Engineer: The target is bacterial RsbS, a negative regulator of sigma-B: MEGVLHAGGTPIVTITGCVIVAIRDDLDDQSVMHLQDELVEEVARRGARGVIIDISALEIVDTFAGRMIGSMAQMARMMNARTILVGMRPAVAMTLVELGMTLVGVETALNADKAMNLIVNDLPPVALAQ

The starting nanobody, numbered sequentially along its chain, is: QVQLVESGGGSVQAGGSLRLSCAASGYTSGIRVIAWFRQAPGKGDERVAVIYISSGDTNYADSVKGRFTISQDNAKNTVYLQMNSLKPEDTALYYCASLLEDPDGFMNLNWGQGTQVTVSS

Analyst: All structures and binding effects discussed here are predicted rather than measured.

Engineer: What does R32N/A35L/D57G/G105R do to the nanobody?

Analyst: Originally, R32 and D57 form salt bridges with target D37 and R45, A35 touches target M78, and the G105 backbone hydrogen-bonds to target Q36. Computed binding goes down sharply. No reliable pose emerges, and the four replacements cannot be judged separately.

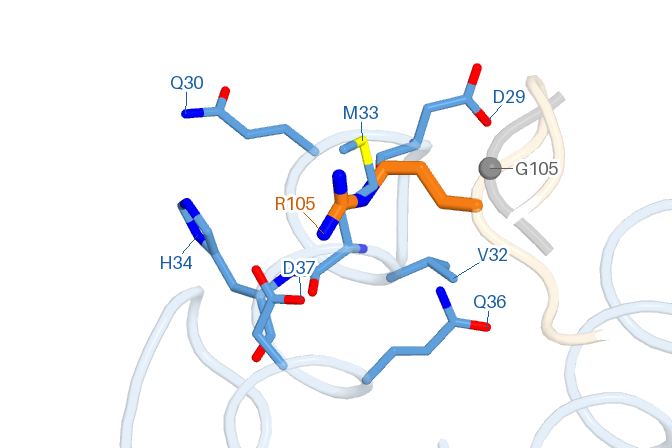
G105R on the earlier pose near target M33, Q36 and D37, with the old residue gray, the new orange and the target blue. These views use one predicted model apiece and draw its polar contacts as dashes; the text follows the consensus of the predictions, so the two can differ.

Engineer: And G105V alone, at the glycine bonded to target Q36?

Analyst: Computed binding falls far below the start, with no dependable pose. This loop may need glycine's small size or its unusual backbone angles.

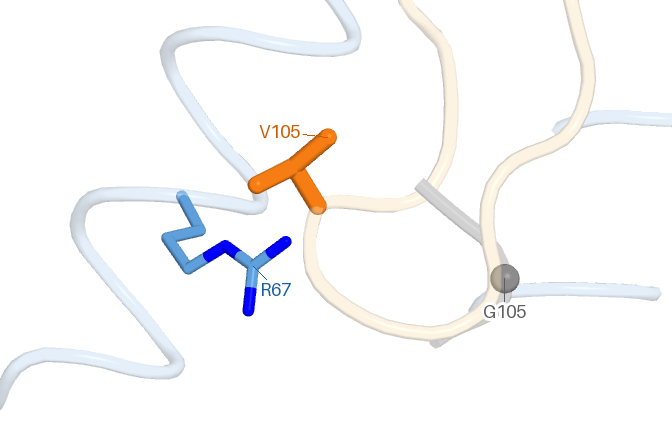
G105V laid onto the earlier pose, beside target R67.

Engineer: How about L99F/F106L/N108Q/L109M in CDR3?

Analyst: L99 rests on target M75 and M78, and F106 on target F64, R67, M68 and S71. N108 grazes target Q74, while L109 contacts target Q74, R77 and M78. Computed binding drops steeply. The nanobody moves to another surface, around target M88 and T108, suggesting that the replacements together spoil the original fit.

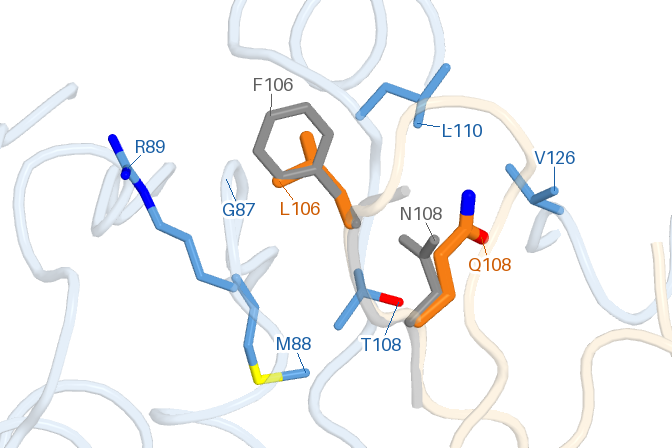
F106L/N108Q near target G87, R89, T108 and L110, with the earlier binder superimposed.

Engineer: What about Y52L in CDR2, where tyrosine lies against target V40 and E41?

Analyst: Computed binding goes up, making this mutant the running best. Leucine touches target A44, and binder R47 gains a hydrogen bond to the backbone of target V43. A smaller nonpolar side chain may sit more easily against this helix.

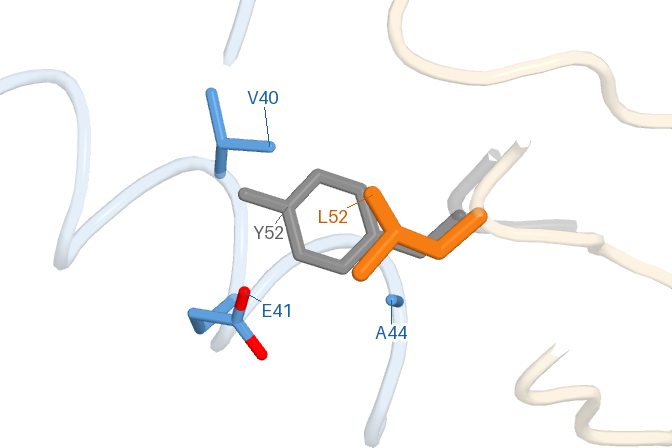
Y52L beside target V40, E41 and A44.

Engineer: On that background, what does R32N do in CDR1, where arginine pairs with target D37?

Analyst: It sends computed binding far down. Asparagine scarcely reaches that aspartate, so the loss of arginine's length and positive charge is the likely cause.

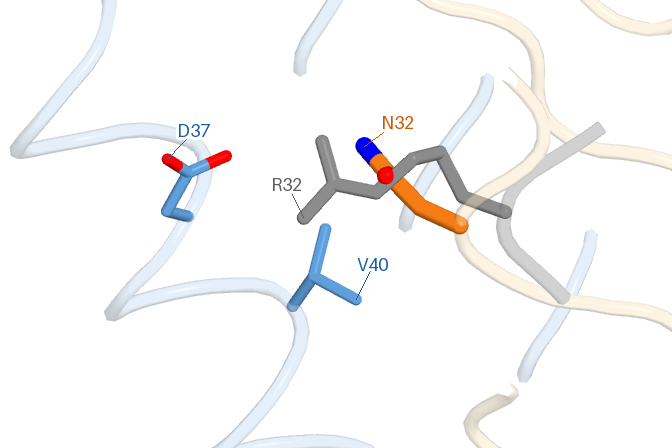
R32N beside target D37 and V40.

Engineer: What happens with D104G/G105D?

Analyst: Beforehand, D104 forms a salt bridge with target R67, and G105 bonds to target Q36. Computed binding goes down heavily. G104 has no lasting contact, though D105 takes over the bridge. Keeping the charge pair is apparently insufficient, perhaps because position 105 again loses glycine.

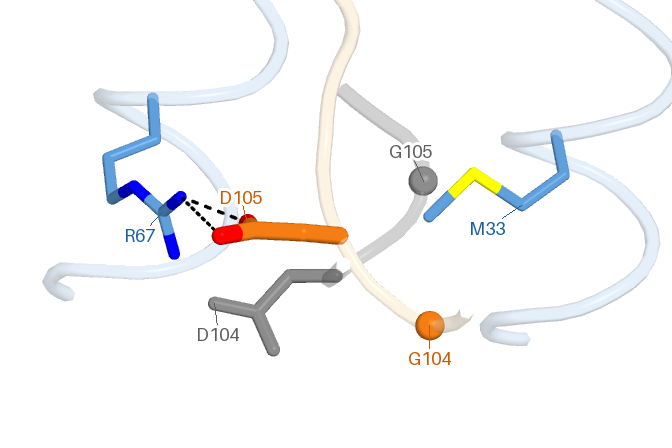
D104G/G105D with target M33 and R67.

Engineer: And R32D, at the arginine that bridges to target D37?

Analyst: There is a large fall in computed binding. The new aspartate makes no stable contact and could be repelled by target D37. Since neutral asparagine also does badly, the missing salt bridge is the simplest shared explanation.

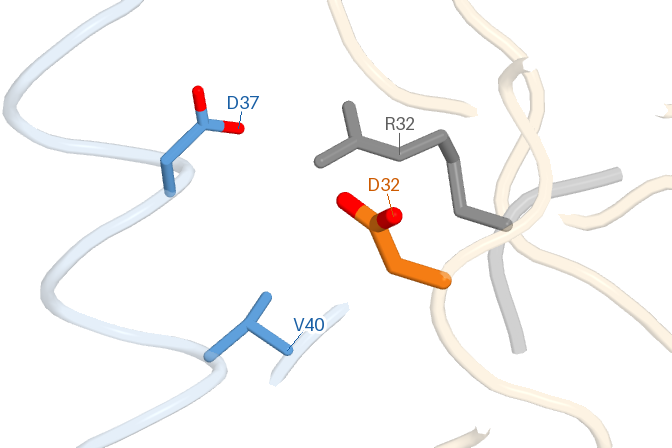
R32D with target D37 and V40.

Engineer: How does N59H fare in CDR2?

Analyst: In the running best, N59 touches target R45 and hydrogen-bonds to its backbone. Computed binding is essentially unchanged, so asparagine stays. Histidine bonds to the backbone of target A44 and still touches R45, apparently an even trade.

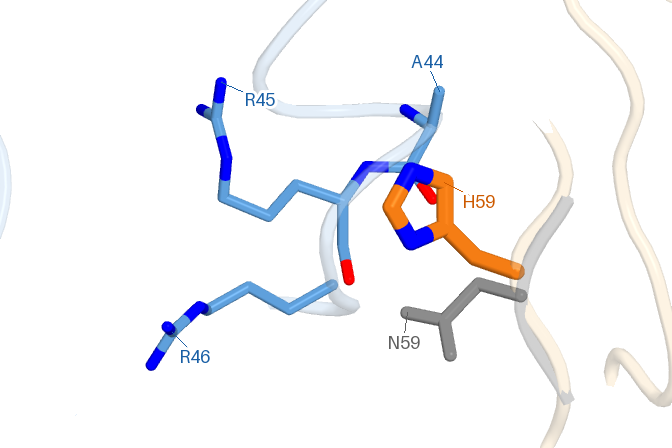
N59H near target A44, R45 and R46.

Engineer: What about D102E/L109Y?

Analyst: D102 pairs with target R67, while L109 lies against target Q74, R77 and M78, with a backbone bond to Q74. Computed binding plunges, and the pose is uncertain. The longer acid might misalign the bridge, or tyrosine might crowd the helix, but neither replacement is isolated.

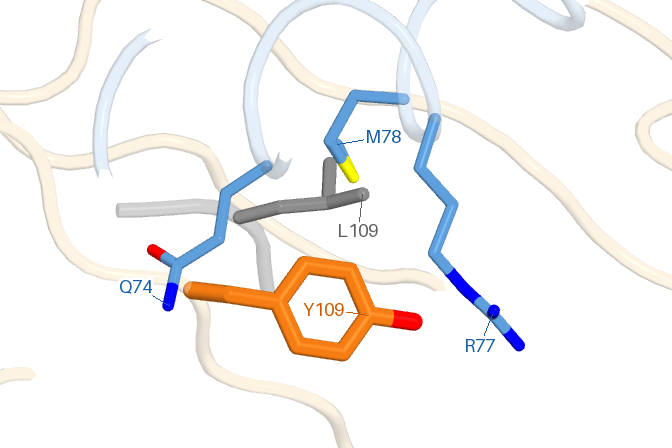
L109Y beside target Q74, R77 and M78.

Engineer: And V50F/L52Y? V50 skims target V43 and A44, and L52 touches that same alanine.

Analyst: Computed binding goes a long way down, leaving no trustworthy pose. Restoring tyrosine undoes an earlier gain, and a second ring nearby may add crowding.

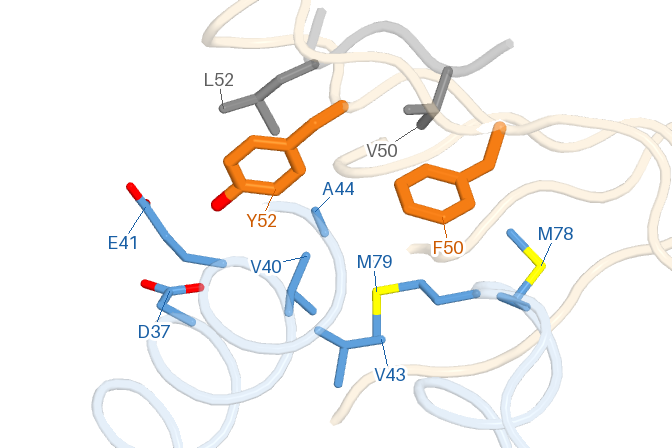
V50F/L52Y near target V40, E41, V43, A44 and M79.

Engineer: What does L99Y do, where leucine meets target M75 and M78?

Analyst: It lowers computed binding greatly. Tyrosine keeps both methionine contacts and adds hydrogen bonds to target S71, while the binder framework loses contacts with target N80 and V43. The larger, more polar ring may fit poorly here despite its extra bonds.

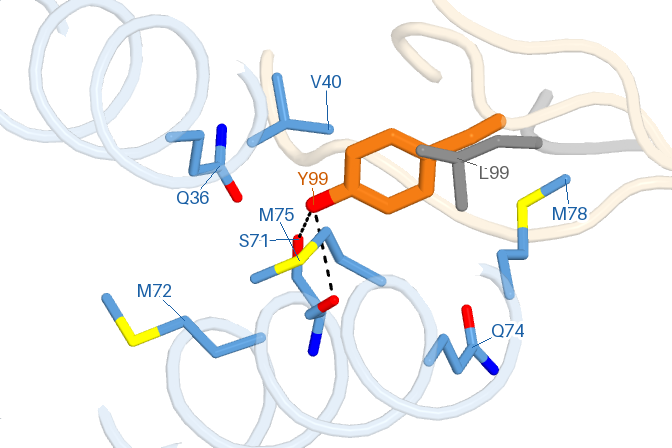
L99Y among target S71, M75 and M78.

Engineer: And N108Y, at a residue that only brushes target Q74?

Analyst: Computed binding goes down. Tyrosine finds no consistent partner, while binder D57 gains a salt bridge to target R45. The contacts do not explain the decline.

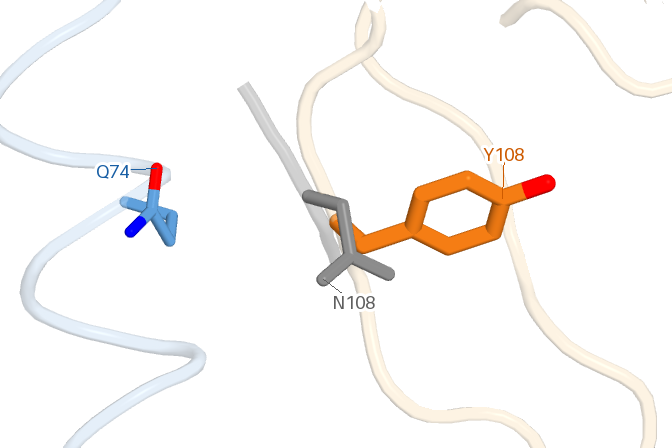
N108Y beside target Q74.

Engineer: How about D57I/M107F?

Analyst: D57 in CDR2 sits near the like charge of target E41. M107 in CDR3 touches target V40 and M75, and its backbone bonds to target S71. Computed binding rises, and both replacements join Y52L in the running best. I57 meets target A44, while F107 keeps methionine's contacts and adds packing against target Q36 and S71. Reduced repulsion, fuller packing or both could be responsible.

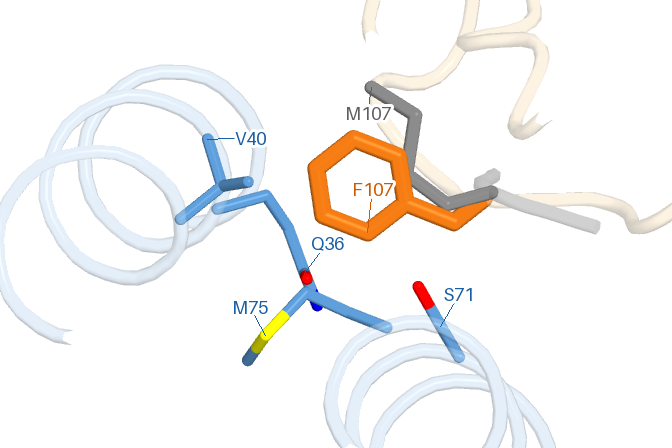
M107F among target Q36, V40, S71 and M75.

Engineer: What follows from S55F/L99I? S55 grazes target E41, and L99 now contacts target Q74, M75 and M78.

Analyst: A steep drop in computed binding, with no convincing pose. Phenylalanine may be awkward beside the glutamate, or isoleucine's branching may disturb the methionine contacts. This mutant cannot distinguish them.

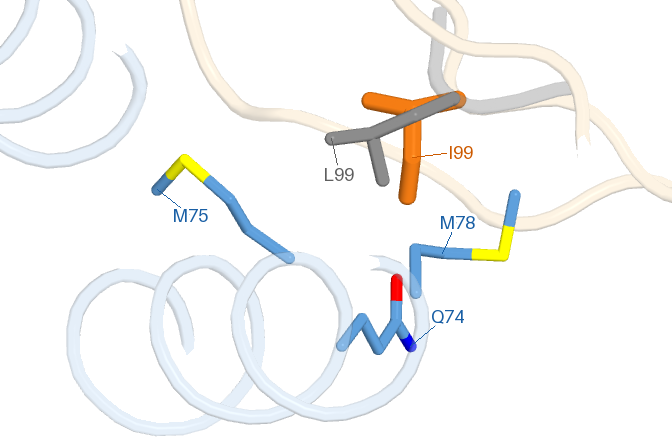
L99I beside target Q74, M75 and M78.

Engineer: What about V33A/S54R/E101V/L109M?

Analyst: V33 touches target M78 and M79, S54 has no regular partner, E101 lies near negatively charged target D37, and L109 contacts target Q74 and M78. Computed binding goes up, so the running best takes all four. R54 forms a salt bridge with target D37, and V101 meets target M33. A33 makes lighter contact, while M109 keeps leucine's partners. Better charge matching around the aspartate is plausible, though no single replacement can take the credit.

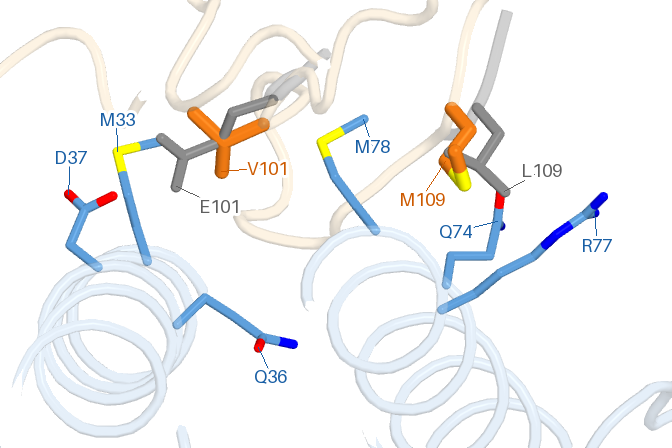
E101V/L109M with target M33, D37, Q74 and M78.

Engineer: And L52Y/M109L?

Analyst: L52 now contacts target E41, A44 and M79. M109 touches target Q74 and M78, with a backbone bond to Q74. Computed binding goes down sharply. Y52 exchanges target E41 for V40, and L109 keeps the packing but lacks the bond. This fits the earlier preference for leucine at 52, although either reversal may contribute.

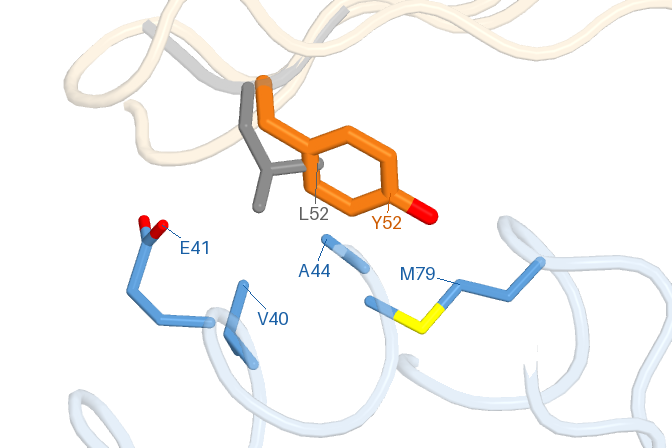
L52Y near target V40, E41, A44 and M79.

Engineer: Which design is best overall?

Analyst: It carries V33A/Y52L/S54R/D57I/E101V/M107F/L109M, with computed binding far above the start and a confidently predicted interface. Its sequence is: QVQLVESGGGSVQAGGSLRLSCAASGYTSGIRAIAWFRQAPGKGDERVAVILIRSGITNYADSVKGRFTISQDNAKNTVYLQMNSLKPEDTALYYCASLLVDPDGFFNMNWGQGTQVTVSS

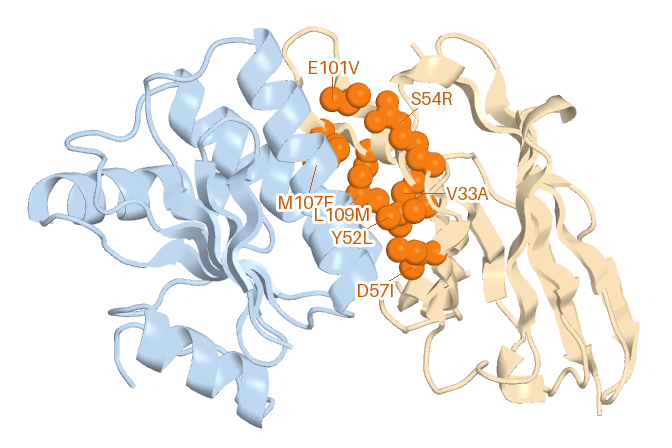
The whole final complex, with the target pale blue, the binder pale orange and side chains that differ from the start as orange spheres.

Engineer: What does this target want from a binder?

Analyst: The predictions favor nonpolar packing against its methionine-rich helices. Binder L99 covers target M75 and M78, F106 sits by target F64 and M68, F107 spans target V40 and M75, and M109 meets target Q74 and M78. Near target A44, they favor leucine over tyrosine at binder position 52, with nonpolar I57 alongside.

Around that patch, they favor complementary charges: binder R32 and R54 facing target D37, and binder D102 and D104 facing target R67. Support is clearest for binder R32, L52, L99 and G105, where single replacements isolate the effect. The rest depends on grouped replacements and modelled contacts.

The predictions argue against removing the arginine at 32, giving 105 a side chain, or putting tyrosine at 52, 99 or 108. More tentatively, they discourage acidic residues facing target D37 and E41.